Antibody Fv design against an Abortive infection protein-like C-terminal domain

The target is the Abortive infection protein-like C-terminal domain-containing protein from Micrococcales, possibly just one domain of it.

Target sequence: MGNRCVGVLEALSAHVYDPAVHCPPGATVPPVDRTDIRIGAYIDQRLPGKSNEELRGLTKKASALSHKMKHSPKADRTTTGITADAVILLANILRRLEDG

Starting Fv, numbered sequentially along each chain: VH: DVQLQESGPSLVKPSQTLSLTCSVTGDSITGFGWSWIRKFPGNRLEYMGYVSFDGDSNYNPSLKSRISITRDTSKNQYYLDLNSVTTEDTATYYCANNRLNYWGQGTLVTVSA VL: DIVLTQSPATLSVTPGNSVSLSCRASQSVDNSLHWYQQKSHESPRLLIKFGKFRESGIPSRFSGSGSGTDFTLSINSVETEDFGMYFCQQKYDSNRTFGGGTKLEIK

All structures and binding changes here are computed predictions, not laboratory measurements.

The first variant combines VH F32L, Y50A and S52G, and is a large predicted loss. In the starting template, VH F32 lies against target H15, while VH S52 hydrogen-bonds to target D99 and VH Y50 grazes it. With all three side chains smaller, the model finds no reliable binding mode, and no single edit can be blamed.

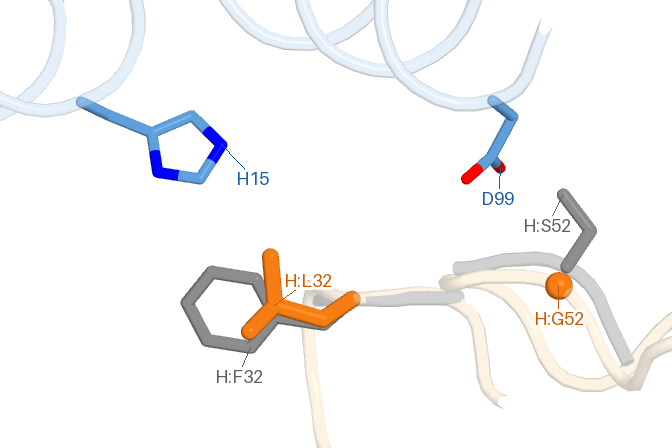
VH F32L and S52G overlaid on the template's pose near target H15 and D99, with old side chains gray, new ones orange and target residues blue. Each close-up shows one of several predicted models, with close polar atoms joined by dashes; the text counts only contacts that most of the models share.

With VH G31L, VH Y50S and VL Y92M, the modelled interface improves. In CDR-H1, VH G31 only brushed target R95, whereas leucine packs against target L12 and makes a backbone hydrogen bond to R95. VH T30 gains a backbone bond to R95 too, and VH F32 now reaches target L12 and V16. Neither VH S50 nor VL M92 holds a steady contact. Covering a hydrophobic helix face is a plausible cause, though the edits are not separated. All three enter the template.

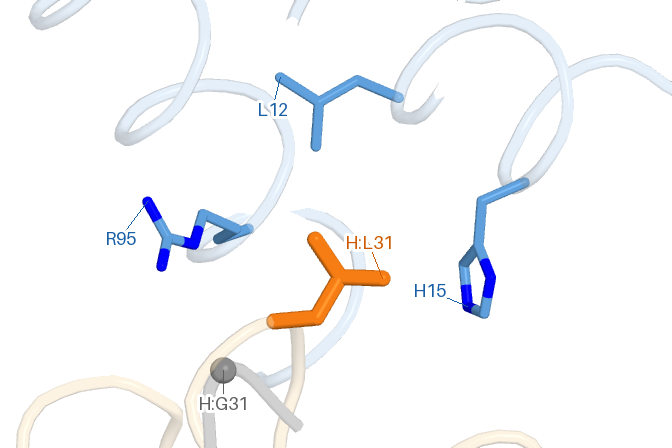
VH G31L with target L12, H15 and R95.

VH F32N, VH G33F and VL F53Y together score far below the template. No dependable pose remains. VH F32 had packed among target L12, H15, V16, R95 and E98, the backbone of VH G33 had bonded to target D99, and VL F53 had touched target V21. Losing a buried ring and adding bulk beside it could each be disruptive.

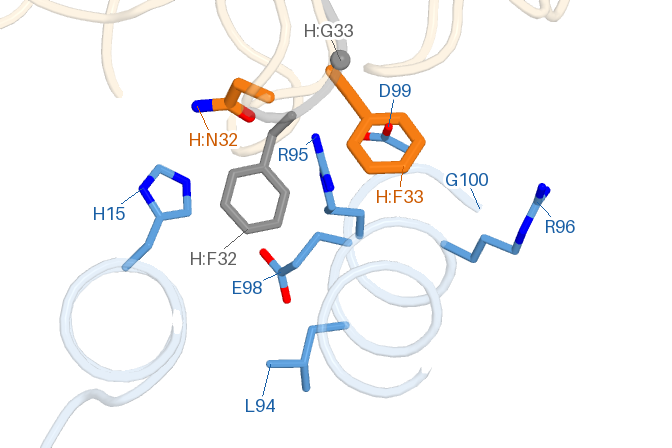
VH F32N and G33F overlaid on the template's pose near target H15, R95, E98 and D99.

The variant with VH L31W, F32Y and F53V is a much poorer predicted binder. It enlarges two CDR-H1 residues that contact target L12, and shrinks the CDR-H2 ring that lay across target N92, R95 and R96. The model cannot place it with confidence, so crowding and lost packing both remain possible causes.

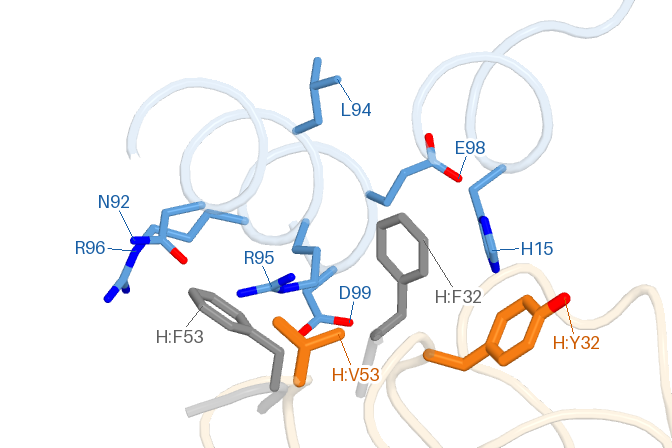
VH F32Y and F53V with target H15, N92, R95, R96 and E98.

For VH R99D alone, the predicted effect is strongly negative. This CDR-H3 arginine formed a salt bridge with target E98 and a hydrogen bond to the backbone of target H15. Aspartate is shorter and carries the same charge as E98, which probably explains why no convincing complex emerges.

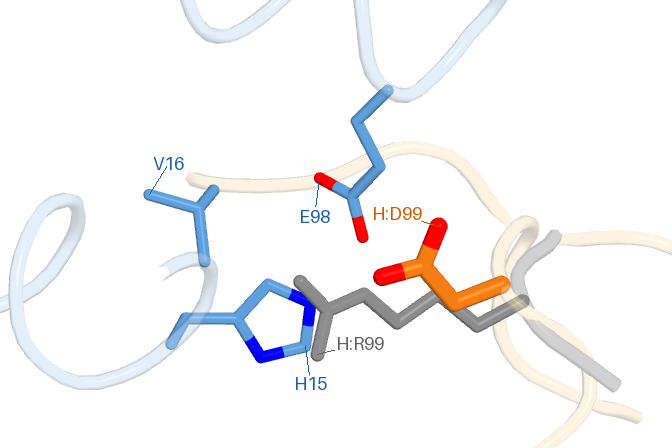
VH R99D with target H15, V16 and E98.

VH T30D scores about level with the template and is not kept. The threonine's backbone bond to target R95 gives way to a glancing contact, and no salt bridge forms. VH R99 gains packing on target V16, while VH F53 loses target N92 and VL R96 loses its bond to the backbone of target D99. A nearby opposite charge brings no evident benefit here.

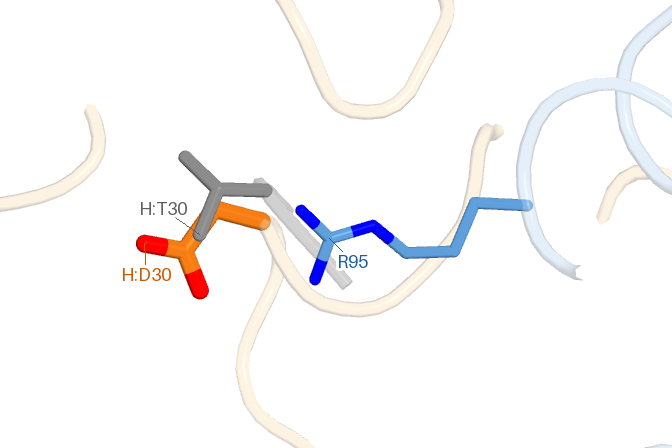
VH T30D with target R95.

The modelled interface deteriorates sharply with VH F53D, VL N31L and VL K91H. No reliable pose is found. VL N31 had only skimmed target Q45, but VL K91 had bonded to the backbone of target E98, and VH F53 had covered target R95 and R96. Aspartate complements those arginines in charge, yet offers little surface for their long side chains to rest on.

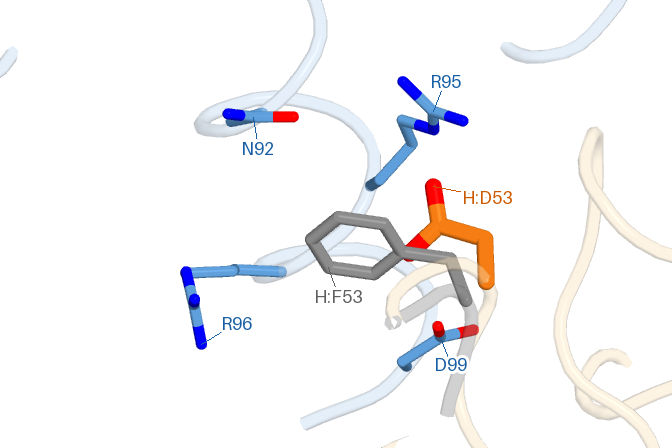
VH F53D overlaid on the template's pose near target N92, R95, R96 and D99.

Combining VH L31A, D54I and R99E gives a large predicted loss. The edits trim the side chain against target L12 and remove the binder's side of the salt bridges to target R96 and E98. The complex is no longer confidently modelled. The charge reversal at VH 99 echoes R99D, though the other edits may contribute.

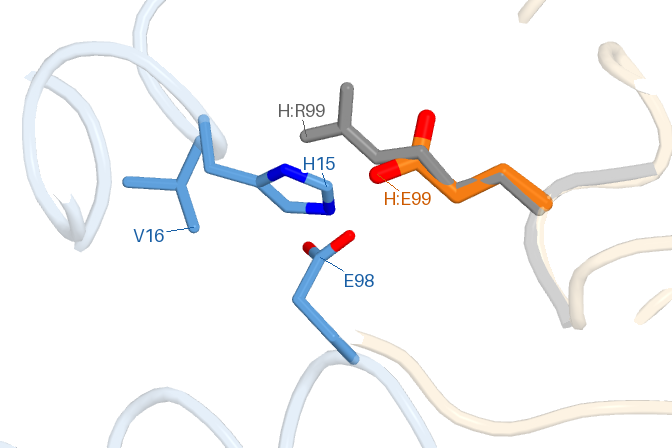
VH R99E overlaid on the template's pose near target H15, V16 and E98.

VH F32L on its own is a predicted gain. Leucine keeps the packing against target L12, H15, R95 and E98 but not V16, and VH R99 loses its bond to the backbone of target H15. These contacts do not explain the gain, but they suggest that the site accepts an aliphatic side chain as well as a ring. The edit joins the template, and its presence in the first variant was evidently no proof against it.

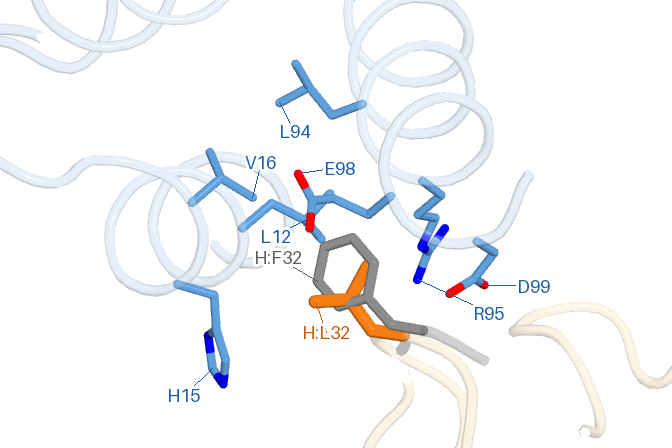
VH F32L with target L12, H15, V16, R95 and E98.

VH L32Q scores far below the new template. Glutamine gives up the leucine's packing and only grazes target D99. VH L31 comes off target A11 and L12, and VH T30 loses its bond to target R95, although VH R99 regains its bond to target H15. A hydrophobic residue at VH 32 seems to hold the neighbouring loop against the target.

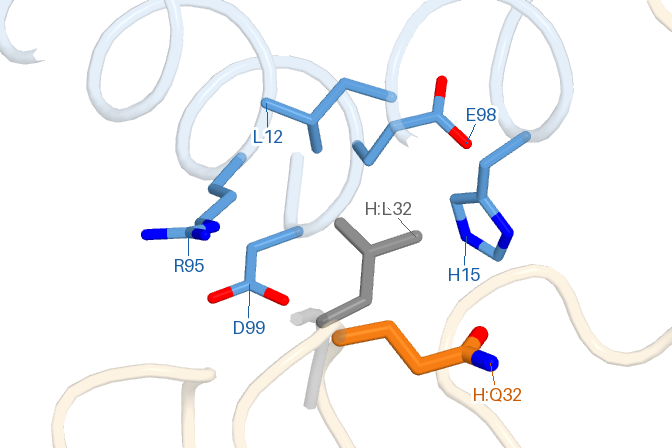
VH L32Q with target L12, H15, R95, E98 and D99.

With VH L32F, S57A and R99K, the predicted effect is negative. Phenylalanine touches the same target residues as leucine, and VH 57 has no steady contact in either form. Lysine packs on target H15 and bonds to its backbone, but lacks the arginine's salt bridge to target E98. VH L31 also loses target A11 and L12, and VH D27 its bond to H15. Positive charge alone may be insufficient at VH 99, though the lysine is not tested by itself.

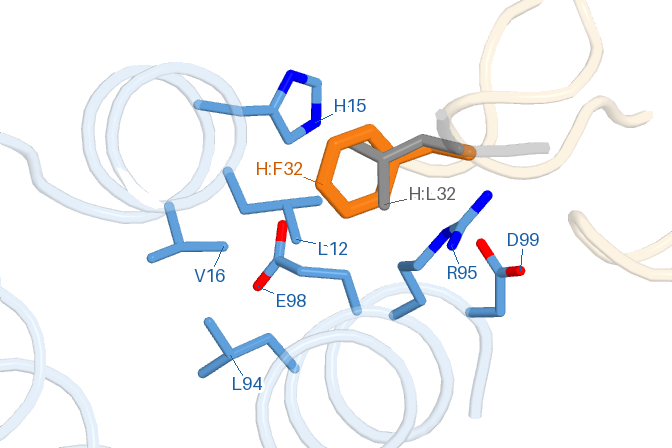
VH L32F with target L12, H15, V16, R95 and E98.

VH L31Y, L32F and S52R make a better predicted binder. Tyrosine keeps the leucine's contacts with target A11, L12, H15 and R95 and extends along the helix to V8. VH F32 recovers target V16. VH R52 packs on target D99 as serine did, without a salt bridge, and VH F53 and N58 add contacts to D99. Meanwhile VH D54 loses its salt bridge to target R96, VH N98 its bond to target D99, and VH F53 its contact with target N92. Broader coverage of the helix may outweigh these losses, but the credit belongs to the set, which becomes the template.

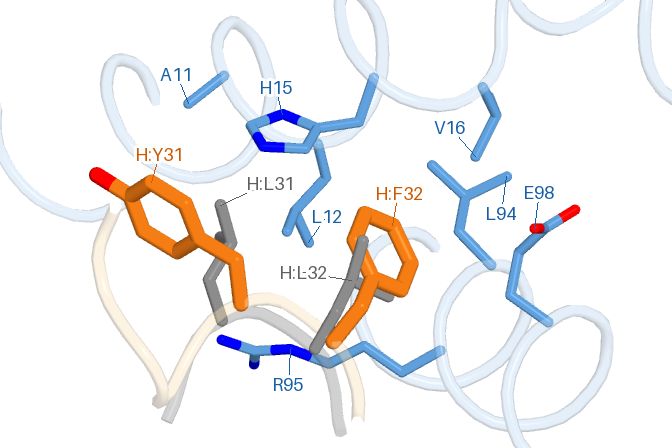
VH L31Y and L32F with target A11, L12, H15, V16 and R95.

The single edit VH F53L brings a large predicted loss. The ring had packed against target R95, R96 and D99, with a backbone bond to D99, and the leucine variant has no trustworthy pose. Hydrophobicity alone therefore seems inadequate here. A flat aromatic face probably suits the arginines better, in keeping with the earlier valine and aspartate variants.

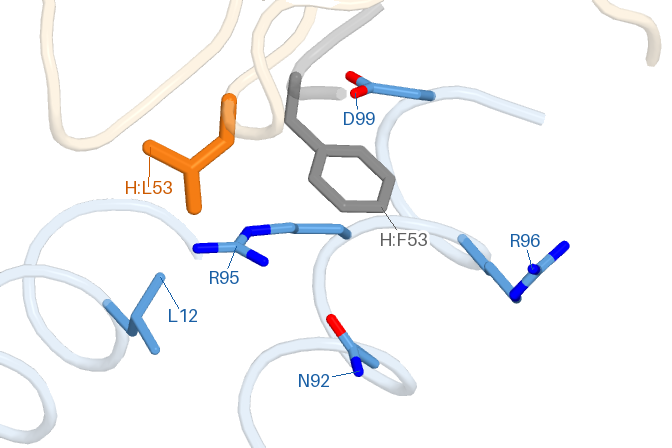
VH F53L with target R95, R96 and D99.

With VH G33F alone, the modelled interface deteriorates badly. The glycine's backbone bond to target D99 is replaced by ring packing on target E98 and D99. VH R52 trades packing for a salt bridge to D99, and VH N58 and N98 gain hydrogen bonds to D99 and E98 respectively. However, VH Y31 loses target L12 and its bond to target R95. The bulk likely displaces CDR-H1, at a cost the new polar contacts do not repay.

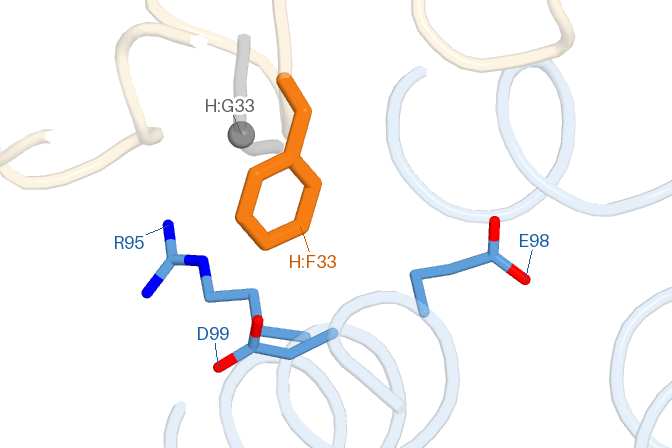
VH G33F with target R95, E98 and D99.

VH S28D, VL F53H and VL M92Y leave predicted binding essentially unchanged, and the template stays. VH 28 and VL 92 have no steady contact before or after. In CDR-L2, histidine keeps the packing on target V21 and swaps packing on target A20 for a hydrogen bond to its backbone, apparently an even trade.

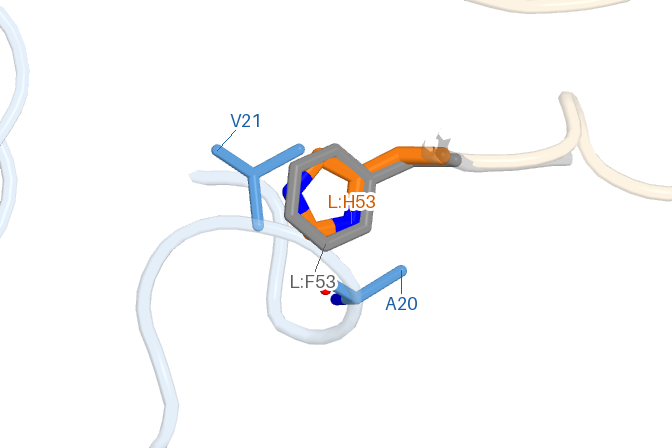
VL F53H with target A20 and V21.

The variant with VH D27L, VH F53D and VL N31Q is a far poorer predicted binder. It cannot be placed confidently. VH D27 had packed on and hydrogen-bonded to target H15, while VL N31 hardly reached target Q45. Removing the VH F53 ring from target R95 and R96 is a likely contributor, given the result for F53L.

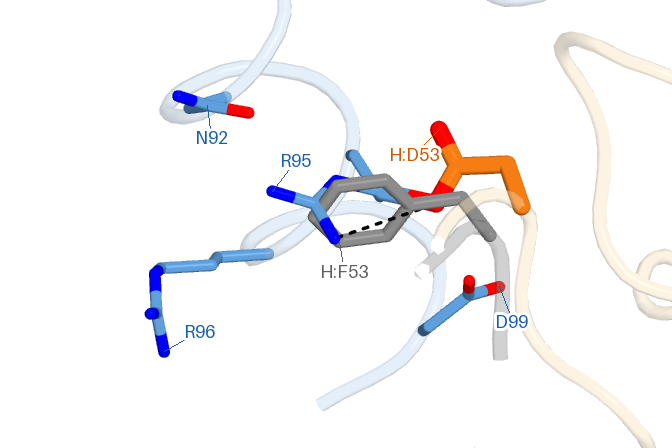
VH F53D with target N92, R95, R96 and D99.

The best design overall carries VH G31Y, Y50S and S52R with VL Y92M, and has phenylalanine back at VH 32. It scores far above the starting Fv, with a confidently modelled interface.

Final Fv: VH: DVQLQESGPSLVKPSQTLSLTCSVTGDSITYFGWSWIRKFPGNRLEYMGSVRFDGDSNYNPSLKSRISITRDTSKNQYYLDLNSVTTEDTATYYCANNRLNYWGQGTLVTVSA VL: DIVLTQSPATLSVTPGNSVSLSCRASQSVDNSLHWYQQKSHESPRLLIKFGKFRESGIPSRFSGSGSGTDFTLSINSVETEDFGMYFCQQKMDSNRTFGGGTKLEIK

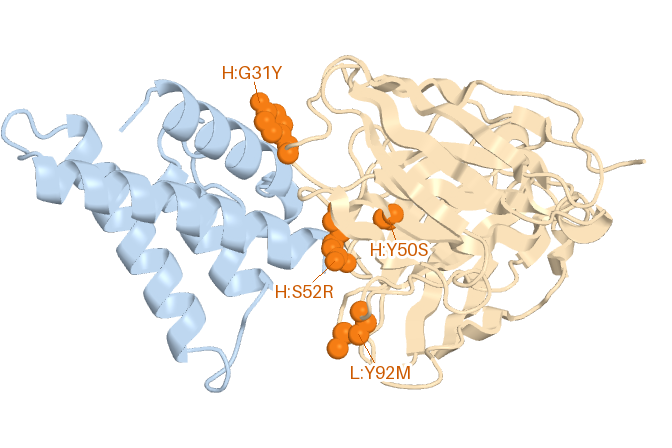
The final complex, with the target pale blue, the binder pale orange and side chains that differ from the start as orange spheres.

The predictions favor a binder that covers the target's helical surface from V8 to V16 and grips R95 to D99. That means a sizeable, largely hydrophobic residue at VH 31 (tyrosine in the best design), phenylalanine or leucine at VH 32, and glycine at VH 33, whose backbone bonds to target D99. They also favor phenylalanine at VH 53 over target R95 and R96, and arginine at VH 99 paired with target E98. VL K91 also engages E98, VL K49 pairs with target D18, and VL F50 and F53 cover target V21, though none of these is tested alone and VL 53 appears to tolerate histidine. The changes to avoid are a polar residue at VH 32, bulk at VH 33, loss of the ring at VH 53 and negative charge at VH 99.